# Tuning a minibinder against an Fe2OG dioxygenase domain-containing protein

The target is an Fe2OG dioxygenase domain-containing protein from Mesangiospermae.

Target sequence: MVLYHHRFHKNLFLVQALVQDAQTHLKSDNEIPSMCPDVCLVNFYTSTGRLGLHQDRDESPDSLRRGLPVVSISIGDSAGFVYGYTRDEDQLREVVLESGDVLIFGGKSRLVFHGVKTVFQDSAPPQLLQESMLRPGRLSLNFRQF

Starting binder: MEDEFIFFLPKIDIEIQLQFLAFLIEQFAEQYLNKGAKAKEIDLELQIFDDDDDDLDEEEIAEEFKEIFGDAEEALERRQ

This is the structural model for those sequences.
């Protein structure tokens, strides 16, 4: 009998490699476990789209308890992203996420509150649009393990 | 200090972004267009955020996906 490795698409291996980068190269007292992605939540925002403050809690109790990470990849238009450890808007931090930005919630941050405040219309890199013909908007790819 | 709990990685370049788009299109076709062919790589869920936040059924999801990615599928095939 020949033992076969599971044939994951190269992009799923890349998601795992991004987690490994966070585990190895970022200085933090937050230990992020490895994960094997089996769900991708694709969020598409038009220029008027937004997503209120929330936690990503749909995965299994075991996944949440272990702090299995969410890998979030932004593609297309930029957006104002808010996050923090309370629902108090005065304590939230804000950053702009641009096409190609990669964000990881895991371990201690697995249940961080976060949201999308404003999509900046027509802010996608021109080369991305020329090469992909993606419709106007912001795409967020959120890889998880259920 | 709090940023140490959320990890902001170096930006992935445009070629990798295009590869993720091609991946999504391929997986969507497996999941929603090839009924009965259940190659379980990853389950996709699509959510749309605009000024009119309605729930979508499977047929509406397929139509929205084609609206968002239809031209992208053709463009990305030409790159190969």
């Amino acid at each position: 009998m020949v033992l076969y490795h599971h044939r994951f698409h190269k992009n799923l291996f890349l998601v795992q490699a991004l987690v490994q980068d966070a585990q190895t190269h970022l200085k933090s007292d937050n230990e992020i476990p490895s994960m094997c992605p089996d769900v991708c939540l694709v969020n598409f925002y038009t220029s008027t789209g937004r997503l209120g403050l929330h936690q990503d809690r749909d995965e299994s109790p075991d996944s949440l308890r272990r702090g299995l990470p969410v890998v979030s990849i932004s593609i297309g238009d930029s957006a104002g992203f808010v996050y923090g450890y309370t629902r108090d808007e005065d304590q939230l931090r804000e950053v702009v996420l641009e096409s190609g930005d990669v964000l990881i919630f895991g371990g201690k941050s697995r249940l961080v509150f976060h949201g999308v405040k404003t999509v900046f219309q027509d802010s996608a890199p021109p080369q991305l649009l020329q090469e992909s013909m993606l419709r106007p908007g912001r795409l967020s790819l959120n890889f998880r393990q259920f | 200090m709090e940023d140490e709990f959320i990890f902001f990685l170096p930006k992935i370049d445009i070629e990798i972004q295009l590869q993720f788009l091609a991946f999504l299109i391929e997986q969507f076709a497996e999941q929603y267009l090839n009924k009965g062919a259940k190659a379980k790589e990853i389950d996709l869920e699509l959510q749309i955020f605009d000024d009119d936040d309605d729930d979508l059924d499977e047929e509406e999801i397929a139509e929205e996906f084609k609206e968002i990615f239809g031209d992208a599928e053709e463009a990305l095939e030409r790159r190969q």

All structures here are computer models, and their effects on binding are predicted rather than measured.

## 1. E26L, F49M, F69V, A72G

Q: If the binder carried these substitutions, would its predicted binding get stronger?

A: No, it would weaken relative to the starting design, our baseline. Binder Phe69 rests against target Leu134 and Leu139, which the smaller valine only grazes. Leu26 trades a hydrogen bond to target His9 for packing on target Phe8, and Gly72 may loosen its helix. Met49 keeps the old contacts, making it a less likely culprit.

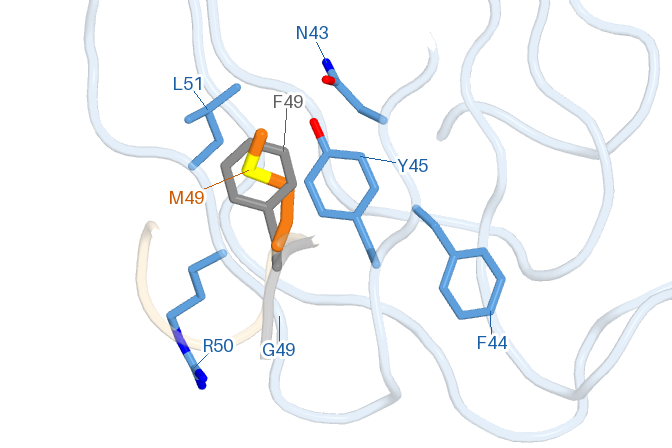
F49M beside target Asn43, Tyr45 and Leu51, with the old side chain gray, the new one orange and target residues blue. Dashes in these pictures mark polar contacts in a single prediction; the description keeps to bonds found in a majority of the models.

## 2. K11E, I48E, A75R

Q: How might these changes affect recognition of the target?

A: Predicted recognition suffers. Binder Lys11 forms salt bridges with target Glu98 and Asp101, so glutamate here probably turns attraction into repulsion. Glu48 also gives up isoleucine's packing on target Phe44. Arg75 gains a hydrogen bond to the backbone of target Gln130, apparently too little to compensate.

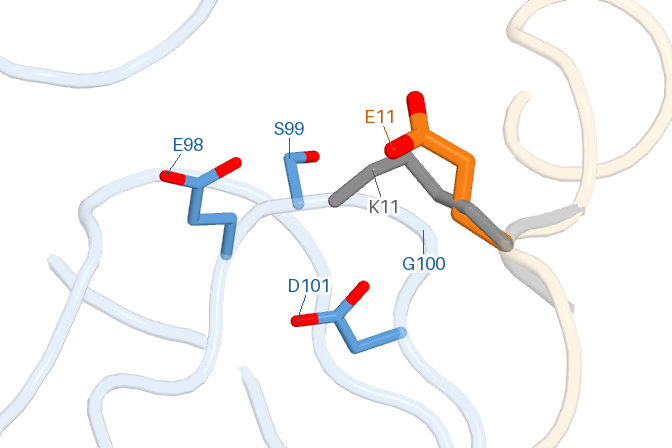
K11E near target Glu98 and Asp101.

## 3. F7Y, I12G, L18V

Q: Is this mutant predicted to be the better binder?

A: No, it is predicted to be comparable, and the baseline stays. Binder Tyr7 adds a hydrogen bond to target Asp21, while Gly12 loses packing on target Val102 and Val18 draws back from target Glu131 and Ser132. Gains and losses may cancel. Both loop positions keep their backbone hydrogen bonds, to target Ile104 and Gly100.

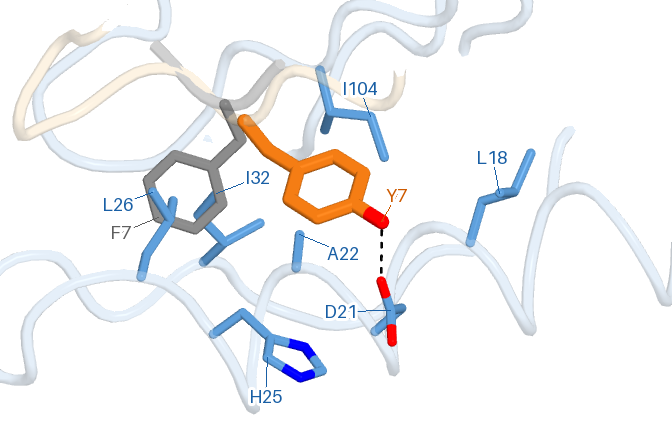
F7Y among target Asp21, Ala22, Leu26 and Ile104.

## 4. F20Y, L21P, A72S, L76Q

Q: What would you expect these substitutions to do to binding strength?

A: Probably weaken it. Binder Phe20 sits in a largely hydrophobic pocket lined by target Leu14, Val15, Ile73, Leu141 and Phe143. Tyrosine still fits, hydrogen bonding to the backbone of target Asn11. Next door, Pro21 loses leucine's contact with target Ile75 and may distort the first helix. Ser72 and Gln76 lose only faint contacts.

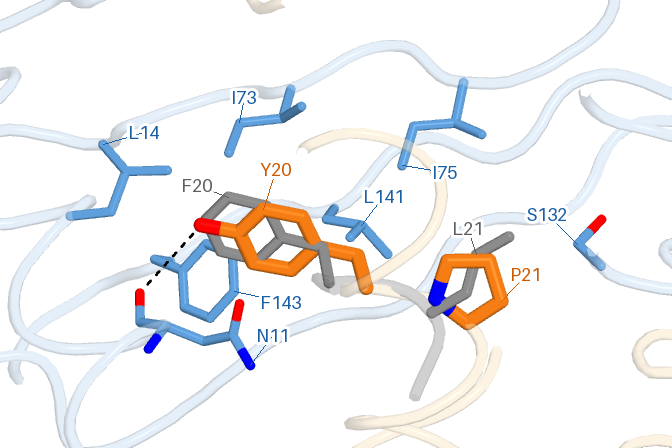
F20Y and L21P with target Asn11, Ile75, Ser132 and Phe143.

## 5. P10S, L24V, A75T

Q: Would the binder be predicted to hold on more tightly with these changes?

A: No, predicted binding stays about the same. Unlike proline, binder Ser10 has a backbone NH, and it forms a backbone hydrogen bond with target Val102. That may offset the shorter Val24, which keeps target Leu141 but no longer reaches Val42. Thr75 touches target Met133, as alanine did.

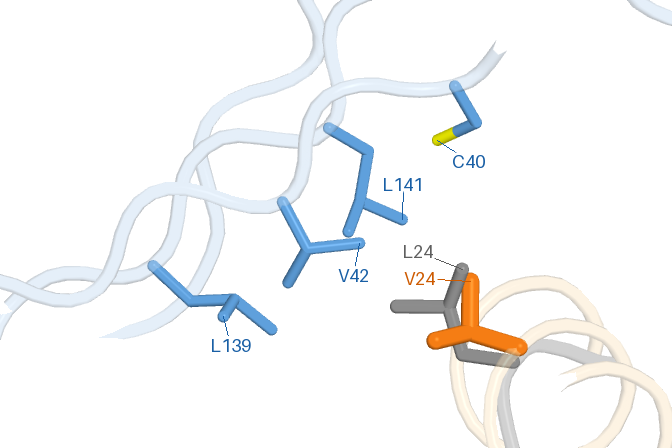
L24V beside target Val42 and Leu141.

## 6. F5Y, I42V, F49I, R79N

Q: What happens to recognition in this mutant?

A: It looks essentially the same in the model. Binder Ile49, at the end of the strand, preserves backbone pairing with target Phe44 and Thr46, so a ring seems optional there. Tyr5 behaves much like phenylalanine, and Val42 exchanges target Cys40 and Phe143 for Leu12. Asn79 drops a salt bridge to target Glu131 with no evident net cost.

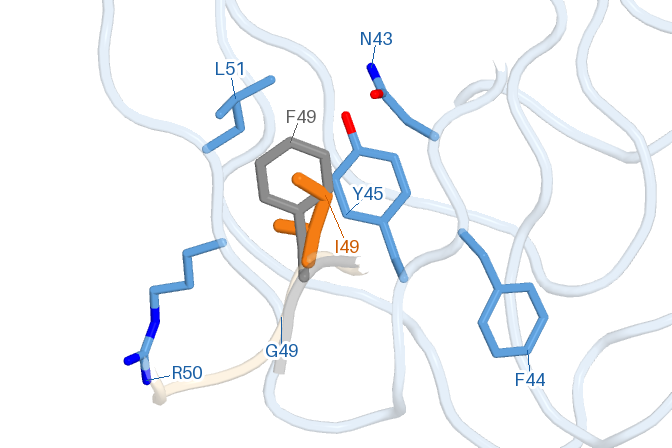
F49I against target Asn43, Tyr45 and Leu51.

## 7. E2I, D3Y, I14L

Q: Does this variant come out as the better predicted binder?

A: No, the two are predicted to be comparable. Binder Tyr3 replaces a salt bridge to target Arg93 with packing on that residue and Tyr83, while Ile2 settles against target Tyr85. Leu14 keeps target Gln127 and Leu128. The binder's N-terminal tip seems to accept either polar or hydrophobic contacts.

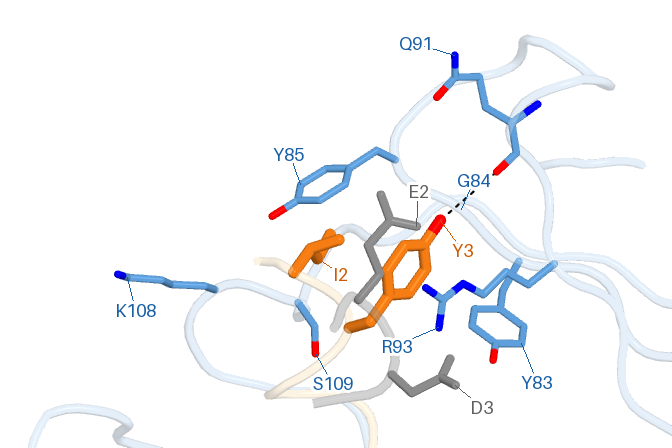
D3Y and E2I near target Tyr83, Tyr85 and Arg93.

## 8. F7K, F8K, I42P, D43I

Q: What effect on binding strength would you expect here, if any?

A: Probably stronger binding, and this mutant becomes the baseline. Binder Lys8 gives up packing on target Tyr83 and Val95 but forms a salt bridge with Asp101, in the acidic patch that binder Lys11 already uses. Lys7 retains its backbone bond to target Ile104. Pro42 loses most of its contacts, while Ile43 picks up target Leu12 and Val39. The charge pairing is a plausible reason, though no substitution is tested alone.

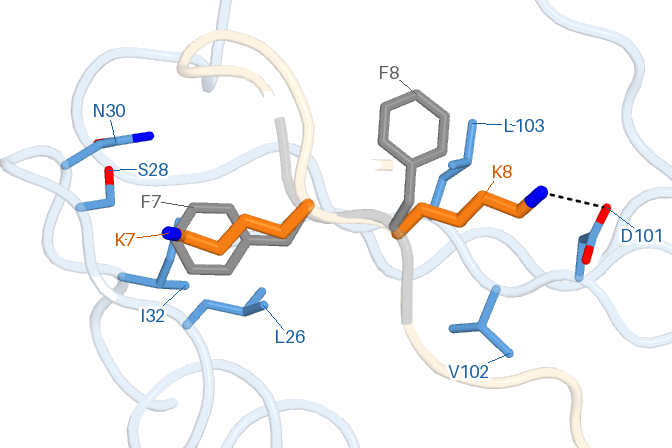
F7K and F8K with target Leu26, Ile32, Asp101 and Leu103.

## 9. L9I, I12T, F20L, E45M

Q: With these substitutions, would predicted binding get stronger?

A: No, it would weaken sharply. Binder Leu20 fills less of the pocket, losing target Asn11, Val15 and Phe143. Ile9 loses leucine's packing on target Ala22 and Ile104, along with its backbone bond to Val102. Thr12 and Met45 shed packing too. Poorer fit at several sites probably adds up, even where the chemistry looks conservative.

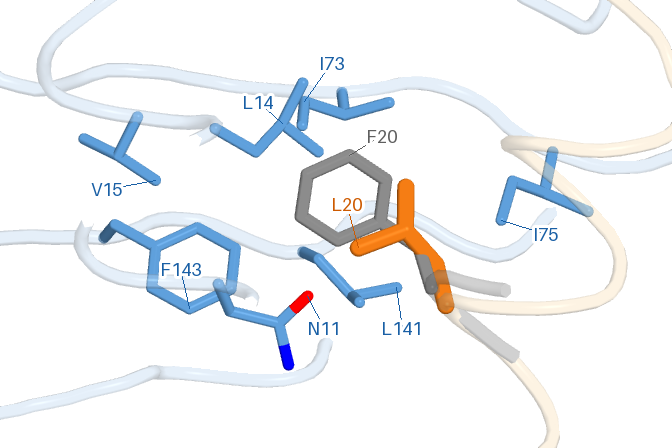
F20L among target Leu14, Val15, Ile73 and Phe143.

## 10. D3E, Q19S, F49Q

Q: How well would this mutant recognise the target?

A: About as well as the baseline, by prediction. Binder Gln49 loses target Leu51 but hydrogen bonds to Asn43 and keeps the strand pairing. Ser19 gains a hydrogen bond to target Asn11, while Glu3 lets go of target Tyr83 and the Arg93 salt bridge. These exchanges appear to balance.

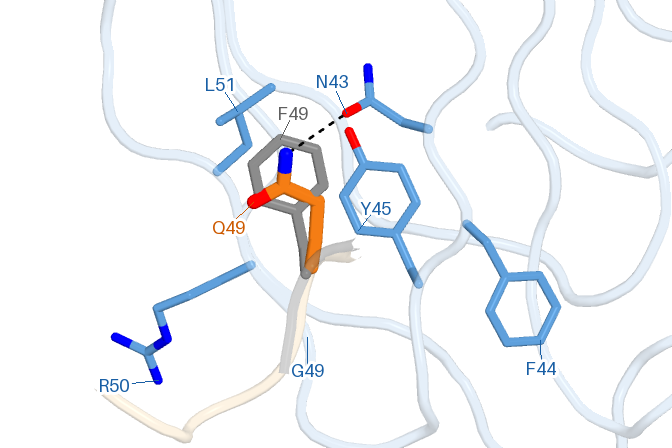
F49Q beside target Asn43, Tyr45 and Leu51.

## 11. E2I, D51E, A72I

Q: Is this variant predicted to outdo the baseline?

A: Yes, it is predicted to bind better and becomes the new baseline. Binder Ile72 reaches from the second helix to target Leu134, a hydrophobic contact that alanine lacks. Nearby, binder Glu64 and Ile68 engage target Arg135. Glu51 makes a backbone hydrogen bond to target Thr48, and Ile2 merely brushes target Arg93. A snugger second helix may explain the gain, but the credit cannot be divided.

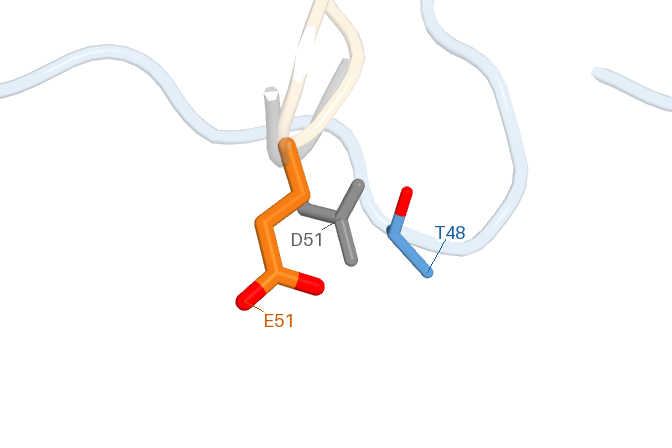
D51E next to target Thr48.

## 12. K7R, I43P, I48V, F49Q

Q: What would you expect this combination to do to binding?

A: Probably weaken it greatly. Binder Pro43 loses the backbone bond to target Cys40, and the strand slips: Gln49 now pairs with target Val42 instead of Phe44 and Thr46. Glutamine was tolerated in mutant 10, which points toward Pro43 or the weakly contacting Val48. Arg7 adds a hydrogen bond to the backbone of target His25.

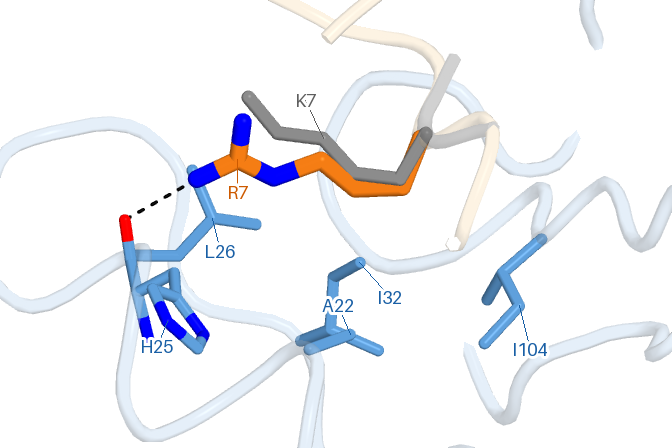
K7R near target Ala22, His25 and Leu26.

## 13. K11G, I43D, I48V

Q: Would these changes strengthen predicted binding?

A: No, it would be much weaker. Binder Gly11 abandons the salt bridges to target Glu98 and Asp101, again suggesting that positive charge matters here. Asp43, the starting residue, keeps backbone pairing but loses packing on target Val39. Val48 hardly touches target Phe44, much like the isoleucine it replaces.

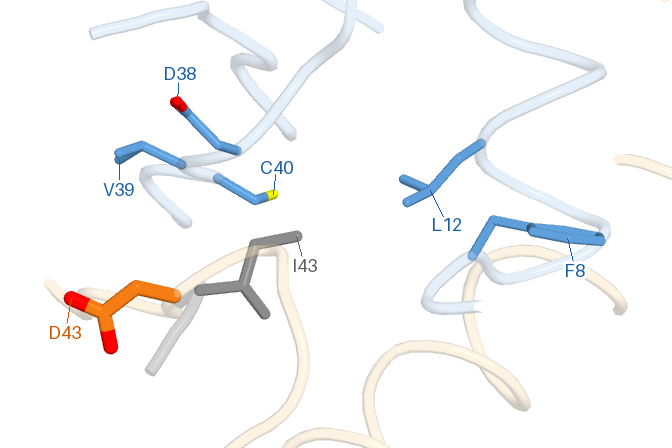
I43D beside target Asp38, Val39 and Cys40.

## 14. I14L, F49H, D71T

Q: What do these substitutions mean for recognition?

A: Predicted recognition is essentially unchanged. Binder His49 keeps phenylalanine's packing and backbone bonds and adds a hydrogen bond to target Asn43, more evidence that this position is permissive. Leu14 stays on target Gln127 and Leu128 but loses Glu131, while Thr71 gains packing on target Met133.

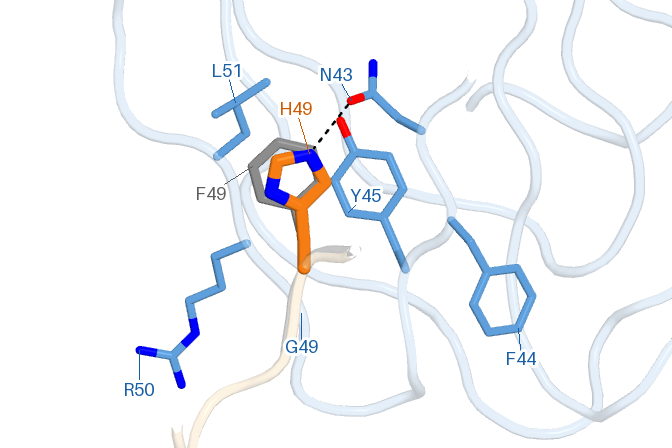
F49H against target Asn43, Tyr45 and Leu51.

## 15. K7F, I14H, I43V

Q: Is this mutant the stronger predicted binder?

A: No, it is predicted to be comparable. Restoring binder Phe7 recovers target Ala22 without a net gain, hinting that the lysine here was not what drove mutant 8. His14 trades packing on target Leu128 for a hydrogen bond to Glu131. Val43 loses packing on target Val39 but keeps the backbone paired.

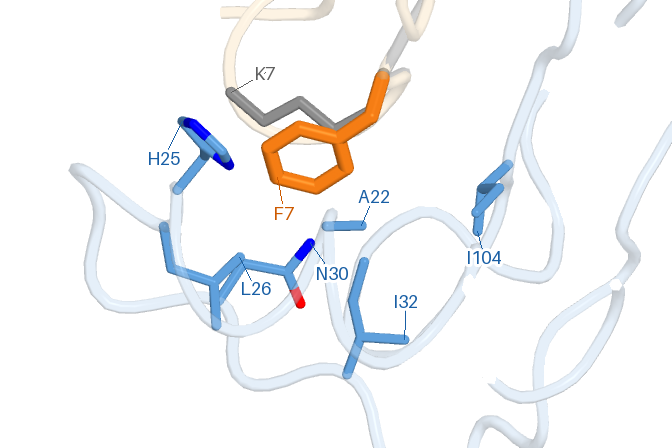
K7F among target Ala22, Leu26 and Ile32.

## 16. I14F, Q19S, I48V, D50E

Q: How would you expect binding strength to respond?

A: It would probably fall a long way. Binder Asp50 hydrogen bonds to target Thr46 and Thr48, and the longer glutamate loses both. Phe14 keeps its target partners, and Ser19 again bonds to target Asn11. The contacts do not fully explain so large a drop. Val48 also appears in mutants 12 and 13, making it suspect, though it is never isolated.

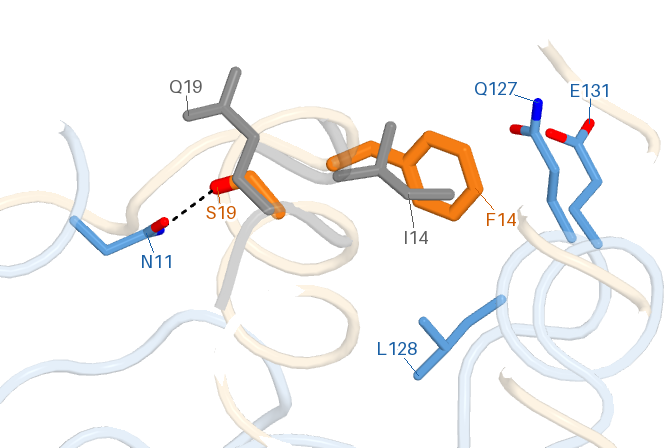
I14F and Q19S with target Asn11, Gln127, Leu128 and Glu131.

## 17. L9R, L18E, L46T, R78Q

Q: If the binder carried these changes, would predicted binding improve?

A: No, it would weaken, and the binder shifts on the target. Binder Arg9 leaves the hydrophobic patch of target Leu18, Ala22, Val102 and Ile104 for a salt bridge with Asp101. Glu18 brings negative charge close to target Glu131, Thr46 loses target Val42, and Gln78 loses only a faint contact. The new salt bridge apparently cannot repay the lost packing and added repulsion.

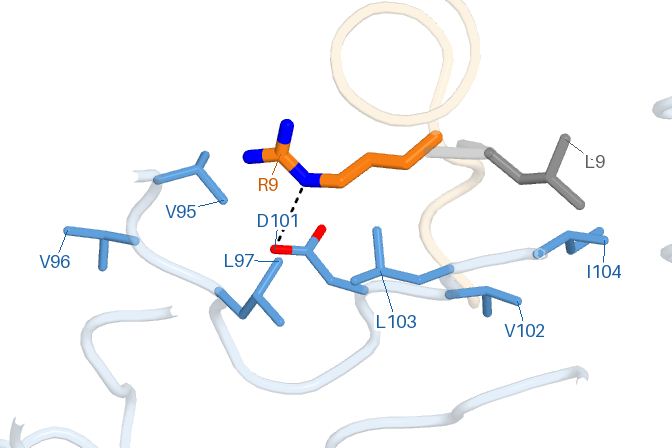
L9R near target Asp101, Val102 and Leu103.

## What this target wants

The best design is mutant 11, which carries E2I, F7K, F8K, I42P, D43I, D51E and A72I and is predicted to bind far better than the start.

Final binder: MIDEFIKKLPKIDIEIQLQFLAFLIEQFAEQYLNKGAKAKEPILELQIFDEDDDDLDEEEIAEEFKEIFGDIEEALERRQ

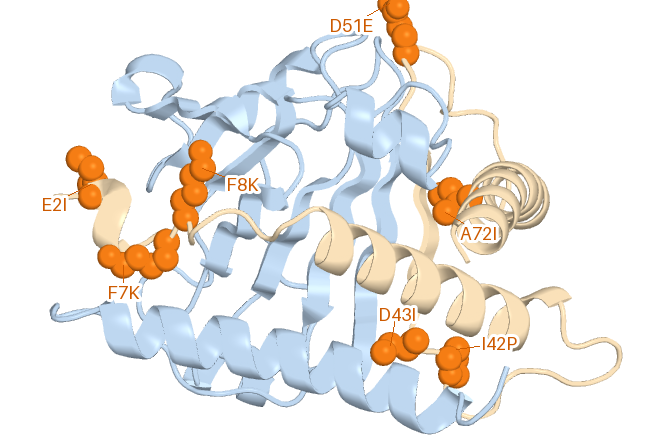
The final complex, with the target pale blue, the binder pale orange and side chains that differ from the start as orange spheres.

The predictions favor two stretches of backbone pairing: the binder's N-terminal loop along target Gly100 to Ile104, and its strand along target Cys40 to Thr46. They also favor lysines at binder positions 8 and 11, facing the acidic patch of target Glu98 and Asp101.

Hydrophobic fit appears to carry much of the rest: binder Leu9 on target Val102 and Ile104, Phe20 in the pocket by target Phe143, Leu46 on target Val42, and Ile72 on target Leu134. Binder Ile48 and the short, hydrogen-bonding Asp50 look worth keeping, while positions 3, 7, 14 and 49 accept varied side chains.

Since substitutions always came in groups, the cautions are inferences. The predictions argue against acids at binder positions 11 and 18, proline at 21 or 43, and smaller side chains at 20, 48 or 69.